The starting design is a 94-residue helical minibinder, modelled against the RlpA-like protein double-psi beta-barrel domain-containing protein of an unclassified Candidatus Omnitrophota bacterium. All structures and binding effects described here are computed, and none has been measured.

Target sequence: MSPVAYQAENAKIASWYGGGEKLNKYTASGEIFDPASLTCASWDYRFDTLLRVTNIGNGRSVIVRVNDRGPNKRLGRAIDLTKYAFSKIADIEEGLIATRIEEIK

Starting design: DDELWEELKKLVKQLKKERKNLSKLSKKAERKANKLIDKIIEAVKEGEMSEEEIVEIFKDYSKFRSAAGNSATAKKIKSIFSKFLDVVVEIANQ

Predicted structure:
């Protein structure tokens, strides 16, 4: 198995949210949701954990703070980035990207 | 980036003003808030933060948030802290 095929096989699917939602909606951690922040929704990490999220397809990375829960696990997605955070590593039009997620300890 | 560091300094000033209101929180939450404010003041004074320092600040915020409840005072303090953390993440992405 090539390094690229191995990374894709173990990839975590990322999507984005906050493109048309109410601005005053609270995140699961109790903060006002801000789609222009560098934050994310995850079930796999405690709130206020820092994650480096790398787009496997282009090698770009963004650091985000966990402040929310989601996405729905049955959708096969590991993380939702804010629109702003996603835009740092991919075009919004892509919708879904393969990523590597690393906790900054 | 001077603009982001100036924003951190503004937030430190806000936190210093809020110290007098921390007595409205539980004793546990007040202790956690004061400890976190002290760390933040020192980090901003030094003009740099290592990844280790950032992680420790974020862990201390999470402990404060869990202890603080949802009074008007708690919400105000959480809002200032979370803005501080968001600016730190912007700096970390430079």
């Amino acid at each position: 198995m090539s390094p690229v095929a191995y990374q894709a096989e173990n990839a975590k699917i990322a999507s984005w949210y906050g493109g048309g939602e109410k601005l005053n909606k609270y995140t699961a951690s109790g903060e006002i949701f801000d789609p222009a922040s560098l934050t994310c929704a995850s079930w796999d990490y405690r709130f206020d954990t820092l994650l480096r999220v790398t787009n496997i397809g282009n090698g770009r990375s963004v650091i985000v703070r966990v402040n929310d829960r989601g996405p729905n696990k049955r959708l096969g997605r590991a993380i939702d980035l804010t629109k702003y955070a996603f835009s740092k590593i991919a075009d919004i039009e892509e919708g879904l990207i393969a990523t590597r997620i690393e906790e900054i300890k | 980036d001077d603009e982001l560091w100036e924003e951190l300094k503004k937030l430190v000033k806000q936190l210093k003003k809020e110290r007098k209101n921390l007595s409205k929180l539980s004793k546990k939450a007040e202790r956690k808030a004061n400890k976190l404010i002290d760390k933040i003041i020192e980090a901003v004074k030094e003009g740099e933060m290592s990844e280790e320092e950032i992680v420790e600040i974020f862990k201390d915020y999470s402990k404060f948030r869990s202890a603080a409840g949802n009074s008007a005072t708690a919400k105000k303090i959480k809002s200032i802290f979370s803005k501080f953390l968001d600016v730190v993440v912007e700096i970390a992405n430079q």

The binder presents helices 3 and 4 to the target. On helix 3, E51 forms a salt bridge with target R52, V55 rests on target I104 and K105, and F58 lies against target L50 and R65. Binder Y61, S62 and R65 gather around target D48. On helix 4, S82 touches target E31, L85 and D86 meet target R65, and V89, E90 and N93 cover the hydrophobic patch of target L38 and I63. Both chains have an arginine at position 65. Mutations always refer to the binder, and each trial is compared with the working design, the best so far.

## Trial 1: E51D and R65I

Binder E51 pairs with target R52, while binder R65 lies on target F47 and pairs with D48. Together, E51D and R65I are predicted to strongly disfavor binding. D51 touches target I104, I65 only grazes target S29, and binder S62 leaves D48. Both salt bridges disappear, probably because aspartate is too short and isoleucine has no charge.

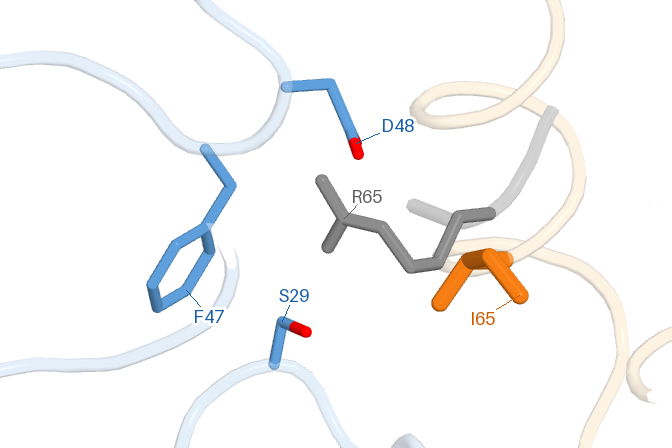
R65I is shown near target S29, F47 and D48, with the old side chain gray, the new one orange and target residues blue. The close-ups each come from a single predicted structure, whose polar contacts are dashed; the discussion ignores those that don't recur across predictions.

## Trial 2: K32L and V89I

Binder K32, on helix 2, has no lasting target contact, whereas V89 sits on target L38 and I63. For the K32L/V89I variant, predicted binding deteriorates sharply. L32 stays out of the interface, and I89 keeps target L38 but trades I63 for L50 and R65. The extra methyl group may fit poorly, though an effect of K32L on the fold is not excluded.

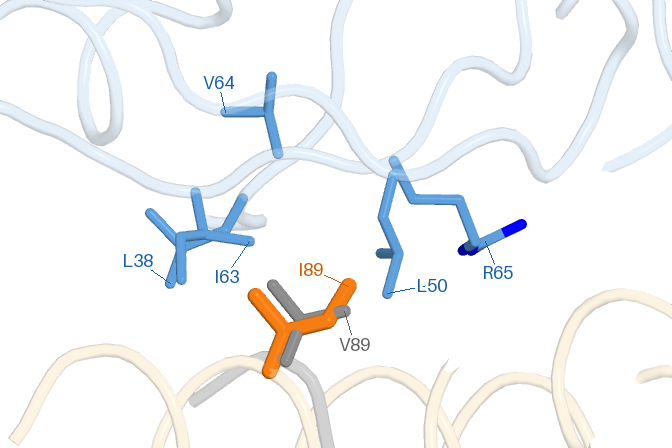
V89I is shown with target L38, L50, I63, V64 and R65.

## Trial 3: R65A and S82G

Binder R65 engages target F47 and D48, and S82 touches target E31. Adding R65A and S82G should make binding much weaker. The model cannot place this variant with confidence. Alanine cannot form the salt bridge and glycine tends to loosen a helix, so either could contribute.

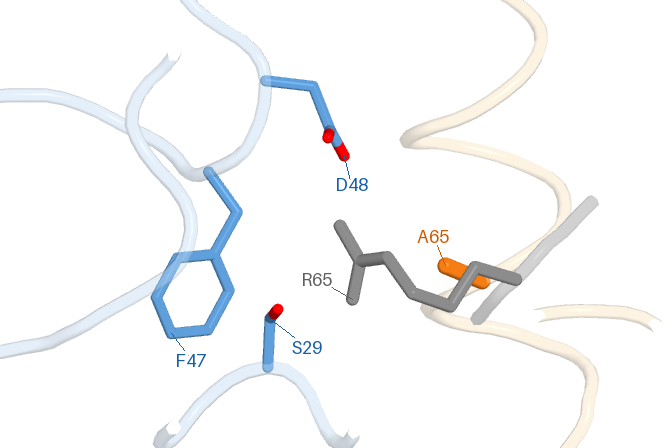
R65A is shown with target S29, F47 and D48.

## Trial 4: S62E and R65Y

Binder S62 and R65 both contact target D48. With S62E and R65Y in the binder, computed affinity falls steeply. E62 merely brushes target R46 and F47, and Y65 hydrogen-bonds to the backbone of target S29. Removing a positive charge while adding a negative one probably suits the acidic D48 poorly.

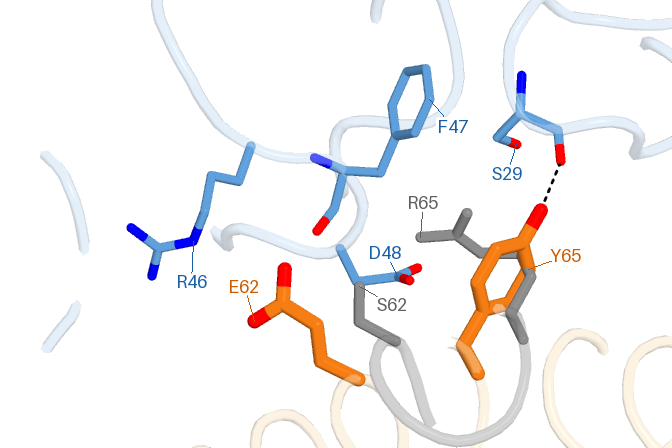
R65Y and S62E are shown with target S29, R46, F47 and D48.

## Trial 5: V55I and D86Y

Binder V55 rests on target I104 and K105, and D86 pairs with target R65. For the V55I/D86Y variant, the predicted strength of binding shrinks greatly. No reliable pose emerges, so contacts cannot explain the result. Both side chains are larger, and crowding is one possibility.

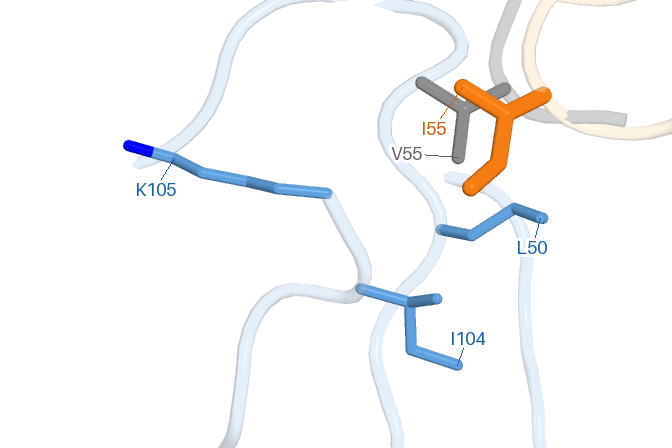
V55I is shown with target L50, I104 and K105.

## Trial 6: D86G and N93D

Binder D86 pairs with target R65, while N93 lies on target L38 and I63 and hydrogen-bonds to the I63 backbone. D86G and N93D are expected to disfavor binding heavily. The pose is again uncertain. Glycine offers the arginine no side chain, and aspartate lacks asparagine's hydrogen-bond donor while bringing charge to a hydrophobic patch.

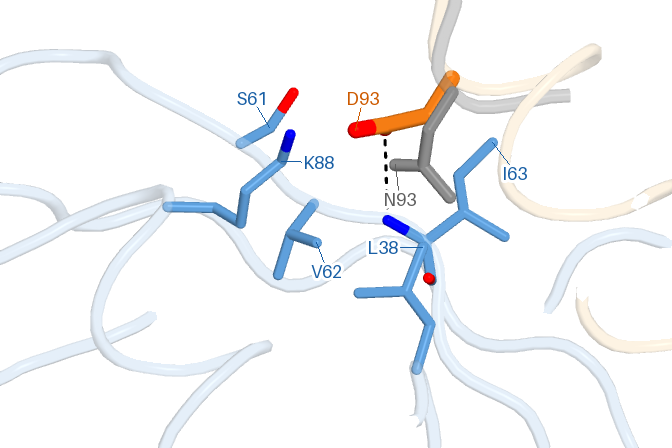
N93D is shown with target L38, S61, V62, I63 and K88.

## Trial 7: V55N and R65K

Binder V55 contacts target I104 and K105, and binder R65 contacts F47 and D48. For the V55N/R65K variant, modelled binding deteriorates. K65 bridges target E31 and D48 and hydrogen-bonds to S29, although it nears the positive target R65. The polar N55 makes only glancing contact, and binder E51 loses target R52. Losses at this end of helix 3 may outweigh the lysine's gains.

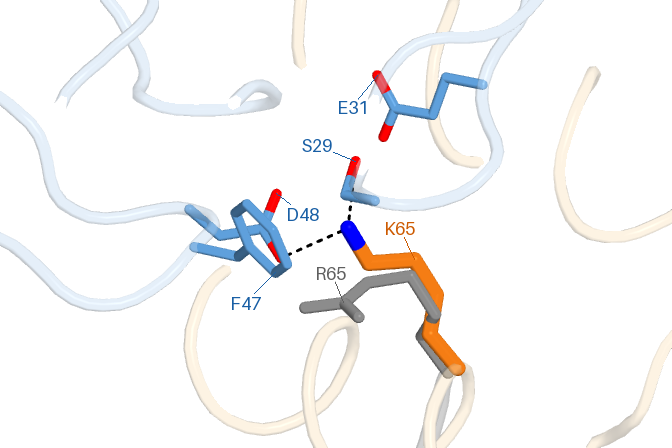
R65K is shown with target S29, E31, F47 and D48.

## Trial 8: R65K and L85V

Binder R65 meets target F47 and D48, and L85 leans on target R65. Adding R65K and L85V should make binding tighter, and this variant becomes the working design. V85 retains the contact with target R65. As in trial 7, K65 bridges target E31 and D48, while binder Y61 and S62 gain hydrogen bonds to E31 and D48, respectively. Here that network forms with V55 and the E51 salt bridge intact, which may explain the different result, though V85 could also help.

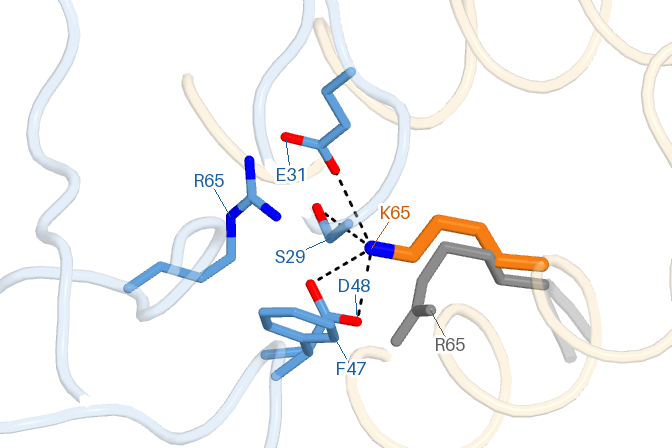
R65K is shown with target S29, E31, F47, D48 and R65.

## Trial 9: F58I and K59R

Binder F58 lies against target L50 and R65, and K59 has no steady partner. When F58I and K59R enter the binder, predicted affinity rises, and both are carried forward. I58 keeps those contacts and adds target D48, while R59 remains unengaged. On helix 4, binder E90 now touches and hydrogen-bonds to target Y84. The smaller residue at 58 may let the helices settle differently, but the two mutations cannot be separated.

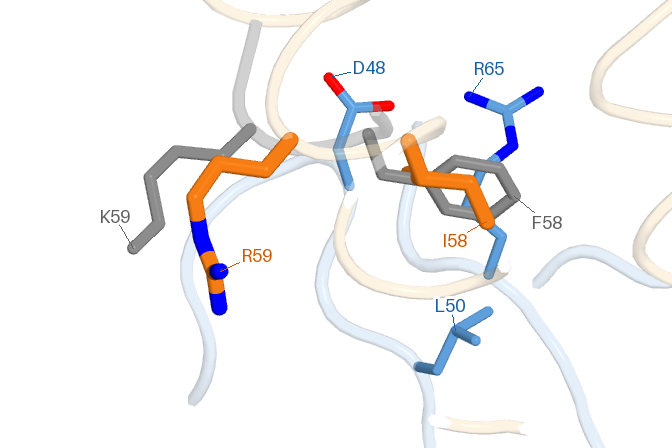
F58I and K59R are shown with target D48, L50 and R65.

## Trial 10: E90R and A92G

Binder E90 contacts target L38 and Y84, and A92 just reaches target I63. For the E90R/A92G variant, the computed strength of binding shrinks. R90 keeps L38 and the Y84 hydrogen bond and adds a bond to the backbone of target A36. G92 still skims I63. The contacts explain little, though glycine may destabilize helix 4.

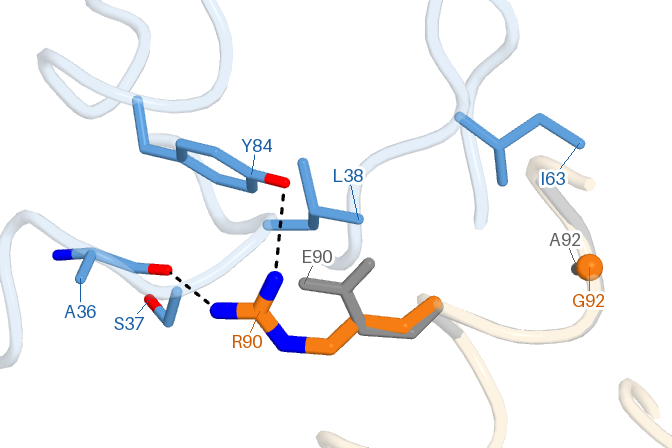
E90R and A92G are shown with target A36, S37, L38, I63 and Y84.

## Trial 11: K65Y and E90K

Binder K65 bridges target E31 and D48, and E90 contacts target L38 and Y84. K65Y and E90K have a roughly neutral predicted influence on binding, so the working design stands. Y65 lies against target G30 and E31 and hydrogen-bonds to their backbone, while K90 keeps only L38. These loop contacts may offset the lost salt bridges, suggesting that position 65 need not be charged.

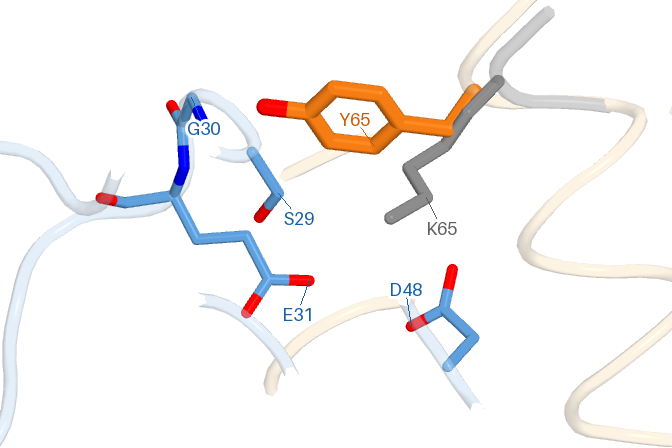
K65Y is shown with target S29, G30, E31 and D48.

## Trial 12: E51K and V55A

Binder E51 pairs with target R52 and touches I104, while V55 now rests on K105. For the E51K/V55A variant, predicted binding deteriorates severely. K51 places a positive charge beside target R52, and A55 loses steady contact. Repulsion and lost packing probably loosen this end of helix 3.

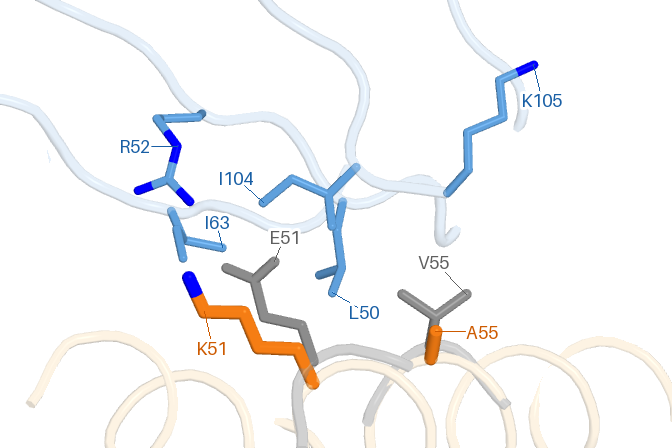
E51K and V55A are shown with target L50, R52, I63, I104 and K105.

## Trial 13: E51S and D86F

Binder E51 and D86 pair with target R52 and R65, respectively. Adding E51S and D86F should make binding far weaker. S51 scarcely reaches target I104, and F86 lies on target A36 and S37. Each arginine loses its acidic partner, and the new aromatic contact apparently cannot compensate.

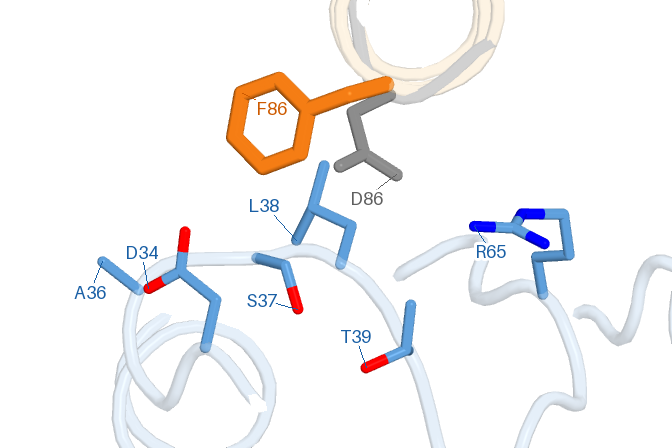
D86F is shown with target D34, A36, S37, L38, T39 and R65.

## Trial 14: D86N and A92M

Binder D86 pairs with target R65, and A92 lightly touches target I63. With D86N and A92M, modelled affinity rises, and both join the working design. N86 holds the arginine through a hydrogen bond, while M92 reaches across target L50 and I63. The flexible methionine plausibly covers hydrophobic surface that alanine leaves open, although neither mutation is tested alone.

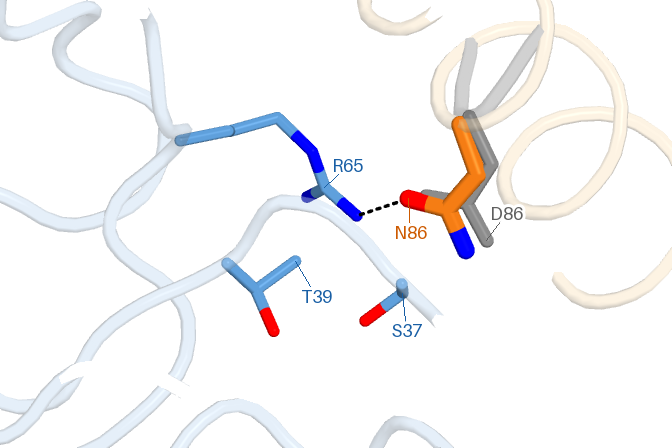
D86N is shown with target S37, T39 and R65.

## Trial 15: Y61R and E90D

Binder Y61 hydrogen-bonds to target E31 and lies on D48, while E90 contacts target L38 and Y84. For the Y61R/E90D variant, the expected strength of binding shrinks. R61 pairs with E31 and D48 close to target R65, but binder K65 loses its bridges to those acids. D90 loses Y84 and hardly reaches L38. The arginine seems to compete with the lysine instead of reinforcing it.

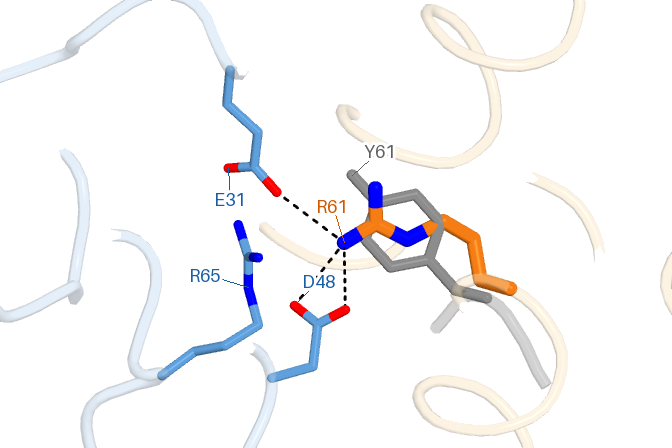
Y61R is shown with target E31, D48 and R65.

## Trial 16: N86S and V89D

Binder N86 hydrogen-bonds to target R65, and V89 sits on target L38 and I63. N86S and V89D are predicted to strongly disfavor binding, and no dependable pose is found. Burying a carboxylate against hydrophobic side chains is probably costly, and serine may be too short to hold the arginine.

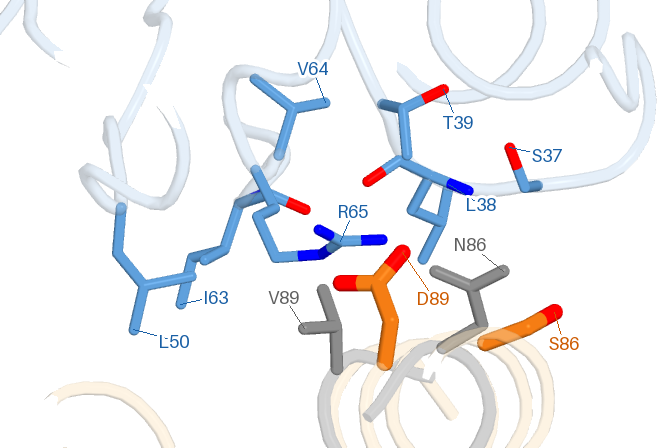
V89D and N86S, laid onto the earlier design's pose, are shown with target S37, L38, T39, L50, I63, V64 and R65.

## Trial 17: I58F and Y61H

Binder I58 contacts target D48 and L50, and Y61 contacts target E31 and D48. For the I58F/Y61H variant, predicted binding persists about unchanged, and the working design stays. F58 lies on target L50 and R65, H61 hydrogen-bonds to D48, and binder E90 loses target Y84. The gains and losses may balance, and the gain in trial 9 need not mean that isoleucine is essential.

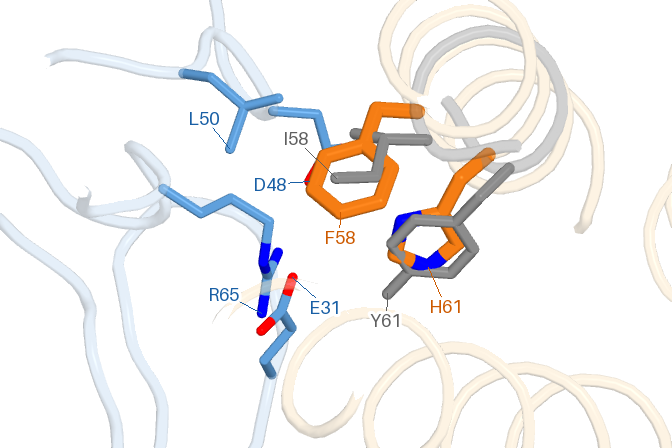
I58F and Y61H are shown with target E31, D48, L50 and R65.

## Trial 18: S62D and E90I

Binder S62 hydrogen-bonds to target D48, and E90 to target Y84. Adding S62D and E90I should make binding weaker. D62 gains a salt bridge with target R46 but sits beside the negative D48, while I90 keeps only target L38. Repulsion is a plausible cause, since the Y84 contact is lost without a net penalty in trials 11 and 17.

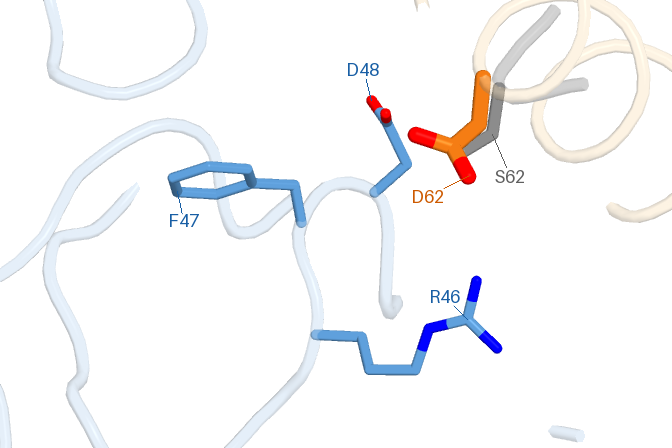
S62D is shown with target R46, F47 and D48.

## Trial 19: V85W and N93V

Binder V85 leans on target R65, while N93 contacts target L38 and I63 and bonds to the I63 backbone. With V85W and N93V, computed affinity falls sharply. W85 spreads over target L38, L50, I63 and R65, but the pose shifts and binder N86 loses its hydrogen bond. V93 only grazes I63. The large ring probably displaces the binder, and valine's side chain cannot replace asparagine's bond to the backbone.

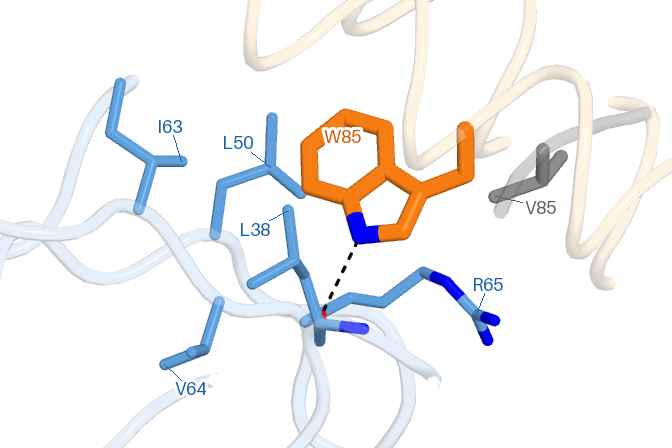
V85W is shown with target L38, L50, I63, V64 and R65.

## What the target wants

The best design is that of trial 14, carrying F58I, K59R, R65K, L85V, D86N and A92M. It has a confidently modelled interface and is predicted to bind far better than the start.

Final design: DDELWEELKKLVKQLKKERKNLSKLSKKAERKANKLIDKIIEAVKEGEMSEEEIVEIIRDYSKFKSAAGNSATAKKIKSIFSKFVNVVVEIMNQ

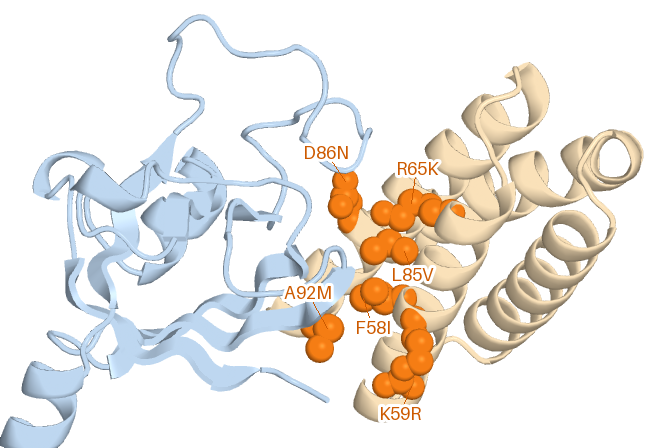
The final complex is shown with the target pale blue, the binder pale orange and the side chains that differ from the start as orange spheres.

Because mutations come in pairs, the preferences of individual positions are inferences. On helix 3, the predictions favor glutamate at 51 to reach target R52, valine at 55 against target K105, and isoleucine or phenylalanine at 58 over target L50. The acidic target E31 and D48 suit hydrogen-bond donors: tyrosine or perhaps histidine at 61, serine at 62, and lysine at 65, where tyrosine is tolerated in one pairing.

On helix 4, the predictions favor a compact valine at 85 and a small polar partner for target R65 at 86, either asparagine or aspartate. The hydrophobic surface of target L38, L50 and I63 suits valine at 89 and methionine at 92, with asparagine at 93 bonding to the I63 backbone. Glutamate at 90 can reach target Y84, though that contact appears dispensable.

The predictions argue against shortening or reversing the charge at 51, acids at 62 or 89, an arginine at 61 competing with K65, aromatic bulk at 85 or 86, and glycine in helix 4.